Target: arsenate reductase like protein from Spirochaeta thermophila, which may be one domain of the full sequence.

Target sequence: MVCIWRCEVNIIVYGTRKCRNTQKAIRFFKERRIPVQFFDLTERPFSPGEARKIAQALGNDVIDTESRLYRERLAFMEVSLEELLLEHPGALRTPVVREGTRITAGYVPEVWSSWFS

Starting antibody Fv, heavy-chain and light-chain variable domains: VH: EVQLVQSGAEVKKPGASVKVSCKASGYTSVALQMYWVRQAPGQGLEWIGEINRHTGKTNFNEKFKSRATLTVDTSTSTAYLELSSLRSEDTAVYYCARGKGMGYWGQGTLVTVSS VL: DIQMTQSPSSLSASVGDRVTITCKASQNVGSDVAWFQQKPGKAPKGLIYSASNLWSGVPSRFSGSGSGTDFTLTISSLQPEDFATYYCQQYNSYPETFGQGTKVEIK

Computed backbone of the complex, before any changes:
Amino acid sequence: MVCIWRCEVNIIVYGTRKCRNTQKAIRFFKERRIPVQFFDLTERPFSPGEARKIAQALGNDVIDTESRLYRERLAFMEVSLEELLLEHPGALRTPVVREGTRITAGYVPEVWSSWFS
Amino acid sequence: EVQLVQSGAEVKKPGASVKVSCKASGYTSVALQMYWVRQAPGQGLEWIGEINRHTGKTNFNEKFKSRATLTVDTSTSTAYLELSSLRSEDTAVYYCARGKGMGYWGQGTLVTVSS
Amino acid sequence: DIQMTQSPSSLSASVGDRVTITCKASQNVGSDVAWFQQKPGKAPKGLIYSASNLWSGVPSRFSGSGSGTDFTLTISSLQPEDFATYYCQQYNSYPETFGQGTKVEIK
């Protein structure tokens, strides 16, 4: 088995173009020559399958409790994590970064570095 | 449908402690704050304190701070209020509530403190 | 502590009447006021948050208004199921505090 042909890494960065931490995450992978696929949450929502998987992996860590949407609305409501991911991306702790079953929220370059060691 | 289900009624003697549980059923909610409120018979509502069920951070009414402990067990989706050094004036229905603004309430737990 | 003072303490009204309950905070609480309904032997039920926002499932005959220190809960056309005690609450500052309650009785 030739590792160089089979060592492709499929990084997906979910976020928005205006999110500073999303921009930094894209740069982190590009500087290390790791292919990254950007998923713009302003252009399309998560699929239900993606939302379920992310909710299971991250739990409450996916919530941006400092966002205006959370503070002014979602903090009051009985909304599921799946519904937050599908319908309320403005309250997500972006970027959400995924490599296979490994998922993070926010800017955590130390965790991403450990994926490649 | 989300429900908050509290433990059953308790009868205690002065000086004892009580631990009331509040378990969420249904789906996981993004509303992270849990609240505890009590109501003495025939009286109004009194705020005891709050806990963030993700971070564990608490805030208390100073009246209860030395005697009250709030905890959460995330694996069972259960919040707890423990109140120590009970007195007869602690006789009340104890409620948990979830979410900022307390939109969703448990059914209440009657705690009776009598000698 | 911020005192929440409700008026009136009790009232009697007929089905179909417009009912107004007021709540006055001892300090400015912005819009950080909630309203609750409690029927005998039952837990409180949330009606209003942030002074004027209805919780999901609350009938549209309920409305809230106010900011700062003066707040109002209005029931535009009282129904038989609206017999209850109503409480306001501020959550602007610790400790959170409730009004003393307003008992609404139907004639």

Nothing on this page was measured at the bench: the structures, the contacts and every effect on binding are computed predictions. Residues are numbered sequentially along each chain shown.

## Round 1: heavy-chain Y104L

The first parent sequence was the starting design. Its heavy-chain Y104, in CDR-H3, packed against E78 of the target. The swap put a leucine there.

Binding strength for the Y104L variant was predicted to be higher than for the parent sequence, so the swap was kept. L104 still lay against E78. Nearby in CDR-H1, T28 gained a backbone-to-backbone H-bond with target L81, V30 reached L74 and L32 reached Y70. A smaller, nonpolar side chain may have let the two surfaces settle together more closely.

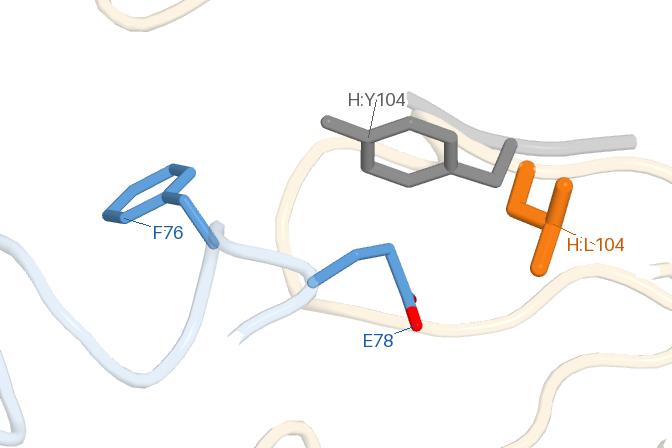
Heavy-chain Y104L, with the old side chain in gray, the new one in orange and target residues F76 and E78 in blue. Throughout, dashed lines are the polar contacts of just the one model drawn; the text goes by what most predictions agree on, which may be fewer bonds.

## Round 2: heavy-chain G99R

G99, also in CDR-H3, made only slight contact with target A75. The swap replaced it with arginine, which is long and positively charged.

Against the target, the G99R form was predicted to perform far worse than the parent sequence, which stayed as it was. R99 did form a salt bridge with E78 and packed on F76 and E78. In exchange, T28 lost its contacts with L81, and V30 lost L74. The likely problem was bulk: a large side chain had to fit where there had been none.

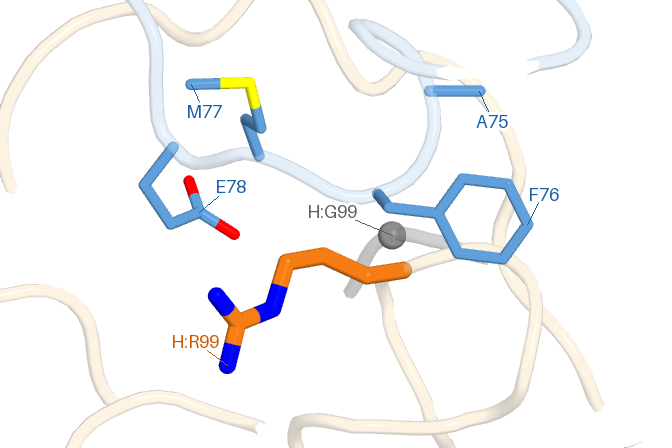
Heavy-chain G99R beside target residues A75, F76, M77 and E78.

## Round 3: heavy-chain Y27N and K100W

Y27, in CDR-H1, packed on target E78, V79 and S80, and its side chain H-bonded to the backbone of E78. K100, in CDR-H3, packed on A75 and F76 and shared a backbone-to-backbone H-bond with A75. Both were swapped together.

With Y27N and K100W, the association of this binder with the target was predicted to deteriorate badly, and neither swap was kept. W100 held the old K100 contacts and added R71, but N27 had no lasting contact with the target. T28 also lost its packing on L81, and L32 its packing on Y70. A small polar side chain probably could not replace the broad aromatic face of Y27, though the pair was never separated.

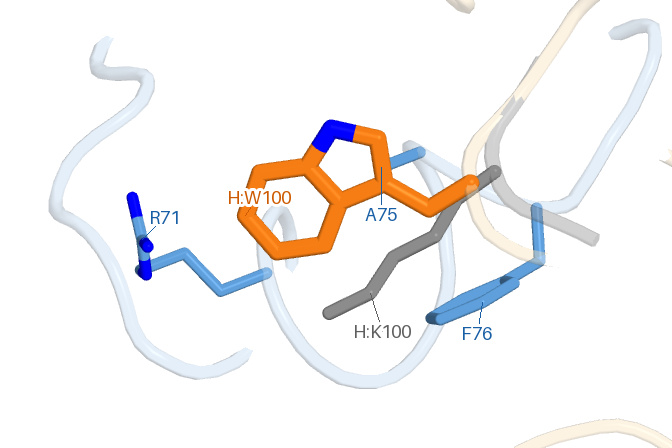
Heavy-chain K100W beside target residues R71, A75 and F76.

## Round 4: heavy-chain T28N and light-chain Y49W

T28, in CDR-H1, packed on target L81 and shared a backbone-to-backbone H-bond with it. Light-chain Y49, a framework residue, packed on F76.

Against the target, T28N with Y49W was predicted to make for a better binder, and both swaps joined the parent sequence. N28 kept the L81 contacts and added an H-bond to N60. W49 still packed on F76, and heavy-chain V2 now rested on E78. The larger aromatic surface at light-chain position 49 may have suited F76, but the two swaps' shares can't be told apart.

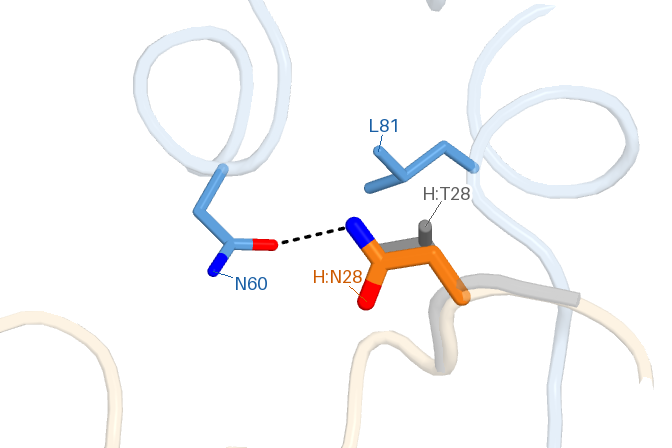
Heavy-chain T28N beside target residues N60 and L81.

## Round 5: heavy-chain Y27Q, R53F and G101T

Y27 still had its packing on E78, V79 and S80 and its H-bond to the backbone of E78. R53, in CDR-H2, only grazed N60, and G101, in CDR-H3, only grazed F76.

Binding strength for the triple variant was predicted to be far lower than for the parent sequence, and all three swaps were dropped. Q27 kept just a trace of contact with S80, and F53 had none that lasted. T101 packed on F76, and light-chain W49 picked up R73. Meanwhile V2 lost E78, N28 lost its H-bond to N60 and L32 lost Y70. Losing the aromatic ring at position 27 is a plausible cause, but not an isolated one.

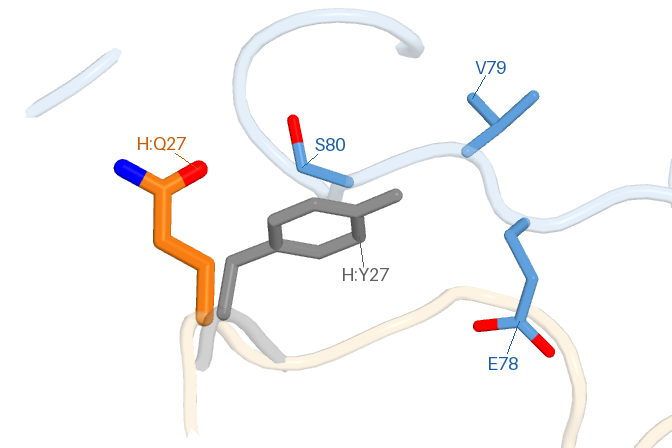
Heavy-chain Y27Q beside target residues E78, V79 and S80.

## Round 6: heavy-chain Y27D, S29N and L104F

Three heavy-chain residues facing E78 changed at once. Y27 had the contacts described above, S29 H-bonded to E78, and L104 packed on it.

Against the target, the triple form was predicted to perform worse than the parent sequence, which was left unchanged. N29 kept the H-bond and also packed on E78, as F104 did, but D27 lost all steady contact. N28 lost its H-bond to N60, L32 its packing on Y70 and H54 its packing on D61. An acidic side chain at position 27 would be expected to sit poorly near the acidic E78.

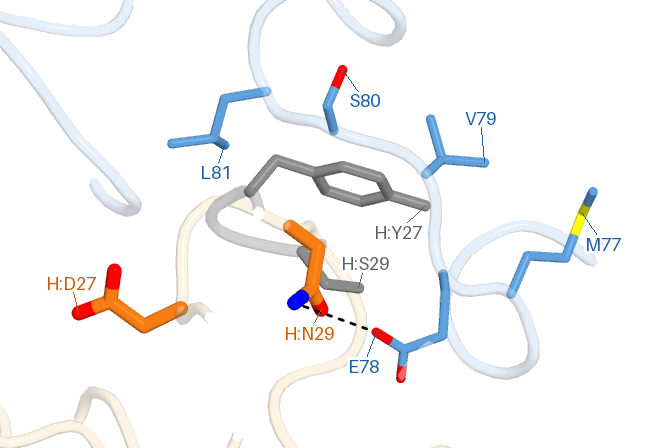
Heavy-chain S29N and Y27D beside target residues M77, E78, V79, S80 and L81.

## Round 7: light-chain V29I

V29, in CDR-L1, had no steady contact with the target. The swap exchanged it for a slightly larger aliphatic residue.

With V29I, the association of this binder with the target was predicted to hold at about the same level. The swap was not kept. I29 did not touch the target either, which probably explains the small effect.

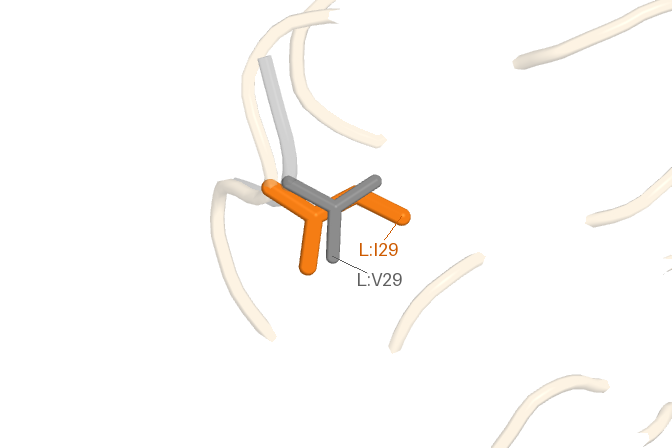
Light-chain V29I, with no target residue close enough to be drawn.

## Round 8: heavy-chain Y27F, light-chain V29I and W55R

Y27 still packed on E78, V79 and S80 and H-bonded to the backbone of E78. V29I came back, again at a position without target contact. Light-chain W55, in CDR-L2, packed on F76.

Against the target, this combination was predicted to make for a better binder, and all three swaps entered the parent sequence. F27 kept the packing but gave up the H-bond. R55 replaced its packing with a side-chain H-bond to the backbone of F76, and W49 gained R73. Since V29I alone had changed little, the gain probably came from Y27F, W55R or both. The aromatic ring at position 27 seems to matter more than its hydroxyl.

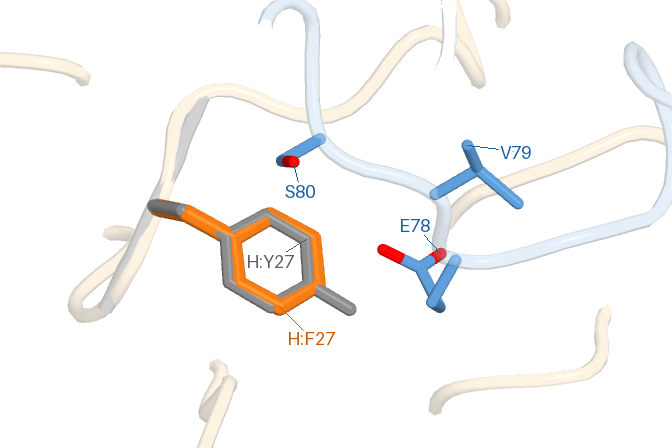
Heavy-chain Y27F beside target residues E78, V79 and S80.

## Round 9: heavy-chain N28E, L32F and R98V

N28 H-bonded to N60 and held L81 through packing and a backbone-to-backbone H-bond. L32, in CDR-H1, packed on N60, I63 and Y70. R98, in CDR-H3, formed a salt bridge with E78.

Binding strength for the triple variant was predicted to be far lower than for the parent sequence, which did not change. The model could not place this variant reliably, so its new contacts can't be read. Removing the positive charge opposite E78 probably hurt, but the other two swaps may have as well.

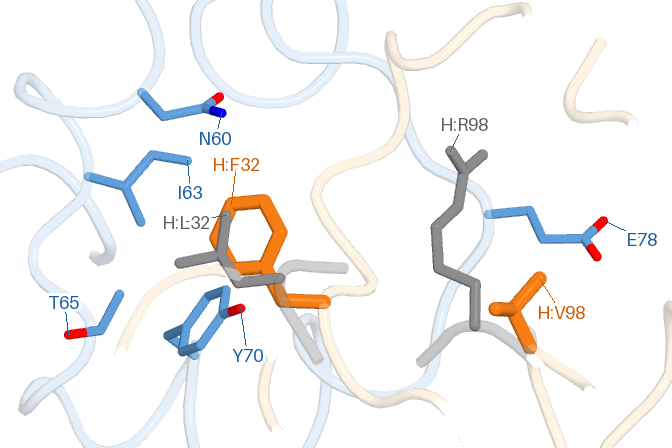
Heavy-chain L32F and R98V beside target residues N60, I63, T65, Y70 and E78.

## Round 10: heavy-chain R53W and L104E

R53 had only marginal contact with N60, while L104 packed on E78.

Against the target, the R53W and L104E form was predicted to perform far worse than the parent sequence, and both swaps were discarded. W53 found no steady contact. E104 stayed against E78, and N28 lost its H-bond to N60. Two negative charges side by side are the likeliest trouble, although R53W was not tested alone.

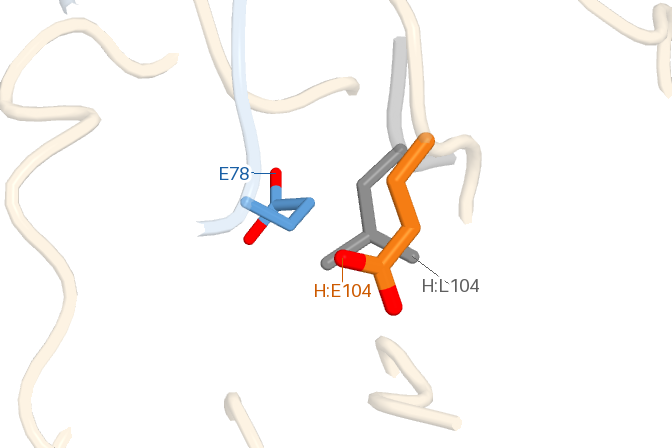
Heavy-chain L104E beside target residue E78.

## Round 11: light-chain Y91I

Y91, in CDR-L3, packed on F76. The swap traded its aromatic ring for a branched aliphatic side chain.

With Y91I, the association of this binder with the target was predicted to hold, roughly level with the parent sequence, which kept its tyrosine. I91 still packed on F76, so a nonpolar surface of either kind may be enough here.

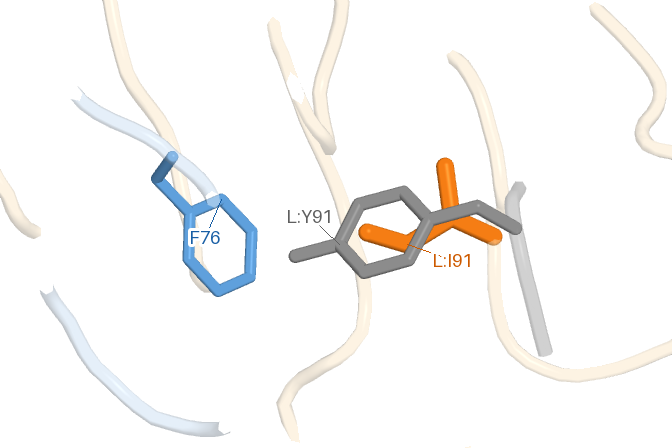
Light-chain Y91I beside target residue F76.

## Round 12: heavy-chain N28R

N28 had its H-bond to N60, plus packing and a backbone-to-backbone H-bond with L81.

Against the target, N28R was predicted to make for a binder about as good as before, and the parent sequence kept N28. R28 lost the H-bond to N60 but held both contacts with L81. The N60 bond therefore seems to count for little by itself.

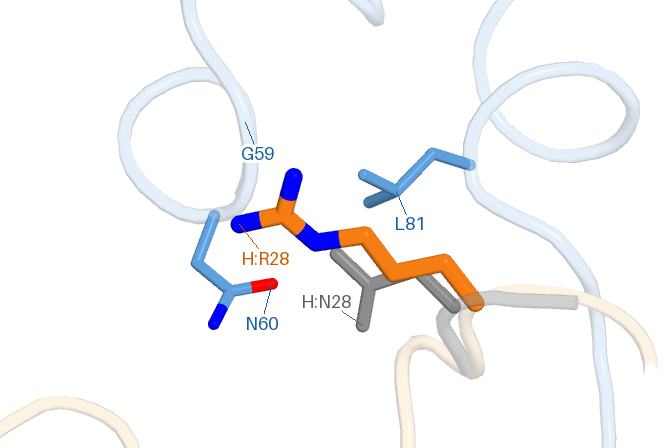
Heavy-chain N28R beside target residues G59, N60 and L81.

## Round 13: heavy-chain L104I

L104 packed on E78. Isoleucine is the same size and equally nonpolar, but branched differently.

Binding strength for the L104I variant was predicted to be about level with the parent sequence, and the swap was not adopted. I104 packed on E78 as well, as might be expected from such similar side chains.

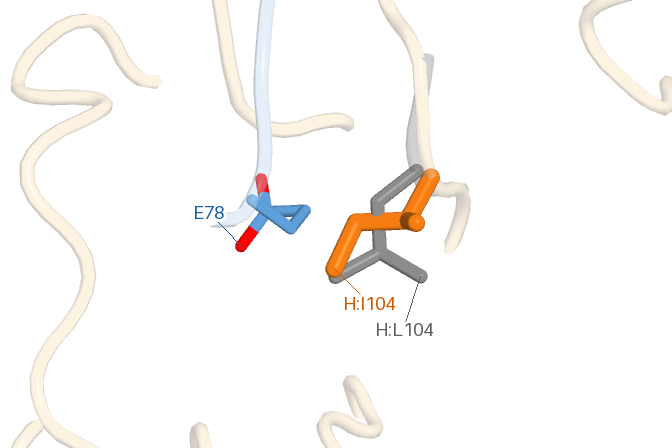
Heavy-chain L104I beside target residue E78.

## Round 14: heavy-chain L32P and H54W, light-chain R55G

L32 packed on N60, I63 and Y70. H54, in CDR-H2, packed on N60 and D61 and H-bonded to D61. Light-chain R55 H-bonded to the backbone of F76.

Against the target, the triple form was predicted to perform far worse than the parent sequence, which stood. P32 only brushed Y70, W54 kept N60 but lost D61, and G55 touched nothing. N28 lost its H-bonds to N60 and L81, and V2 lost E78, while A31 gained packing on A75. Loss of nonpolar contact at position 32 probably contributed, but the damage can't be divided among the swaps.

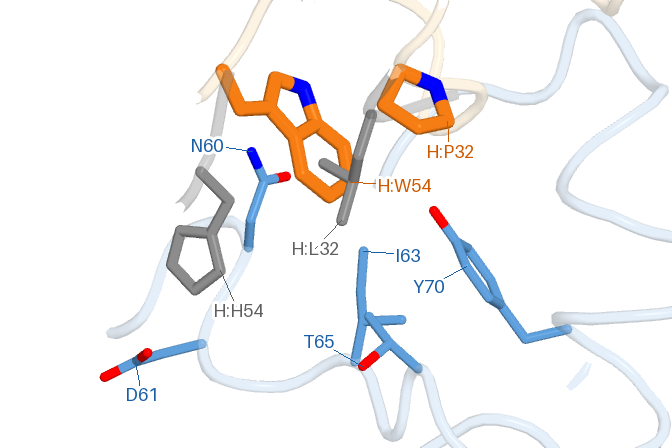
Heavy-chain H54W and L32P beside target residues N60, D61, I63, T65 and Y70.

## Round 15: heavy-chain A31E, light-chain W49N and Y91G

A31, in CDR-H1, made light contact with Y70, A75, M77 and E78. Light-chain W49 packed on R73 and F76, and Y91 on F76.

With these three swaps, the association of this binder with the target was predicted to deteriorate sharply, and none was kept. E31 packed on M77 and E78, N49 kept only F76, and G91 lost contact. N28 lost its H-bonds to N60 and L81, and S29 its H-bond to E78. Placing another acid against E78 was probably unfavorable, but the thinner light-chain contact may matter just as much.

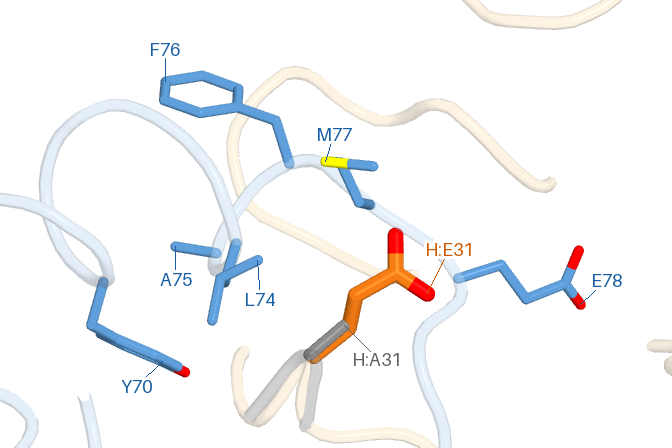
Heavy-chain A31E beside target residues Y70, L74, A75, F76, M77 and E78.

## Round 16: heavy-chain F27I and S29K, light-chain Y91M

F27 packed on E78, V79 and S80, S29 H-bonded to E78, and light-chain Y91 packed on F76.

Against the target, this combination was predicted to make for a worse binder, and the parent sequence was retained. K29 packed on E78, V79 and S80 and H-bonded to the backbone of E78, and M91 still covered F76. I27, however, only skimmed S80, while V2 lost E78 and H54 lost its packing on D61. Isoleucine probably offers too little surface to replace the aromatic ring.

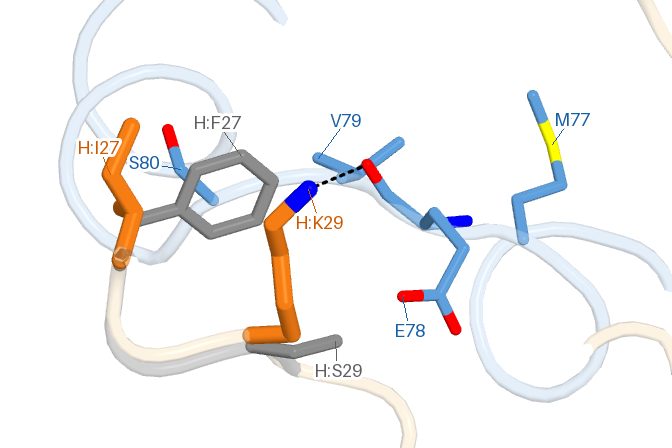
Heavy-chain S29K and F27I beside target residues M77, E78, V79 and S80.

## Round 17: heavy-chain S29Y, V30M and A31V

These are three neighbors in CDR-H1. S29 H-bonded to E78. V30 packed on I63, Y70, L74, V79, L81 and L84, with backbone H-bonds to Y70 and V79. A31 made light contact with Y70, A75, M77 and E78.

Binding strength for the triple variant was predicted to be far lower than for the parent sequence, so nothing was carried forward. Y29 packed on E78, V79 and S80 but lost the H-bond. M30 lost L81 and the H-bond to Y70, and V31 packed on E78. F27 lost E78 and V79, and V2 lost E78. Three larger side chains in a row probably crowded a close-fitting stretch.

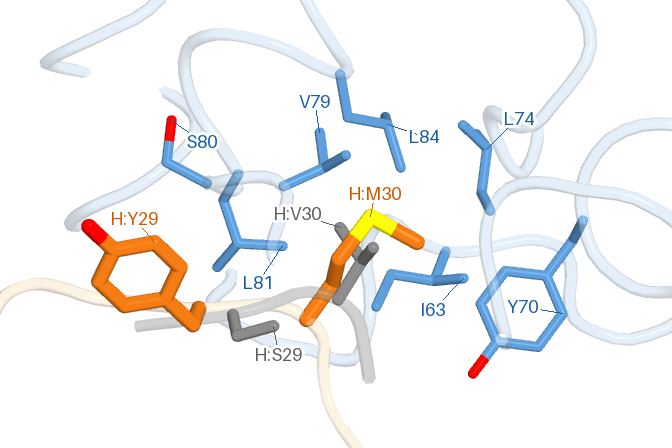
Heavy-chain V30M and S29Y beside target residues I63, Y70, L74, V79, S80, L81 and L84.

## Best design overall

The best design was the parent sequence as it stood after round 8. It carries heavy-chain Y27F, T28N and Y104L, and light-chain V29I, Y49W and W55R. It is predicted to bind far better than the starting design, with a confidently modelled interface.

Best design, heavy-chain and light-chain variable domains: VH: EVQLVQSGAEVKKPGASVKVSCKASGFNSVALQMYWVRQAPGQGLEWIGEINRHTGKTNFNEKFKSRATLTVDTSTSTAYLELSSLRSEDTAVYYCARGKGMGLWGQGTLVTVSS VL: DIQMTQSPSSLSASVGDRVTITCKASQNIGSDVAWFQQKPGKAPKGLIWSASNLRSGVPSRFSGSGSGTDFTLTISSLQPEDFATYYCQQYNSYPETFGQGTKVEIK

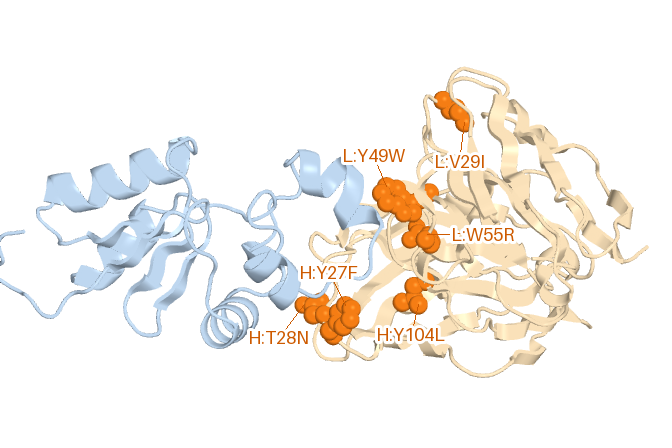
The whole final complex, with the target in pale blue, the binder in pale orange and the side chains that differ from the start as orange spheres.

## What this target wants from a binder

The predictions favor a heavy chain that does most of the work, with CDR-H1 at its center. Position 27 wants an aromatic side chain against E78, V79 and S80. Phenylalanine served well without tyrosine's hydroxyl, while N, Q, D and I all appeared in losing combinations. V30 and L32 supply nonpolar contact around I63 and Y70, and are best left alone on present evidence. Position 28 is more tolerant: asparagine and arginine came out level, and both held L81.

E78 is acidic, and the predictions favor meeting it with R98's positive charge, S29's H-bond and a nonpolar residue at 104. Leucine beat tyrosine there, and isoleucine matched leucine. Acids near E78, at 27, 31 or 104, always appeared in losing rounds, though never alone. In CDR-H3, G99 should stay small, the one warning here that rests on a single swap. K100 contributes a backbone H-bond to A75, and H54 in CDR-H2 pairs with D61.

The light chain's task is to cover F76. Tryptophan at 49 and arginine at 55 both came in with winning combinations, so their separate worth is unproven. Position 91 accepts tyrosine or isoleucine, whereas glycine there lost the contact in a losing round. Several swaps at once in CDR-H1 look risky, because contacts were often lost at neighboring positions too.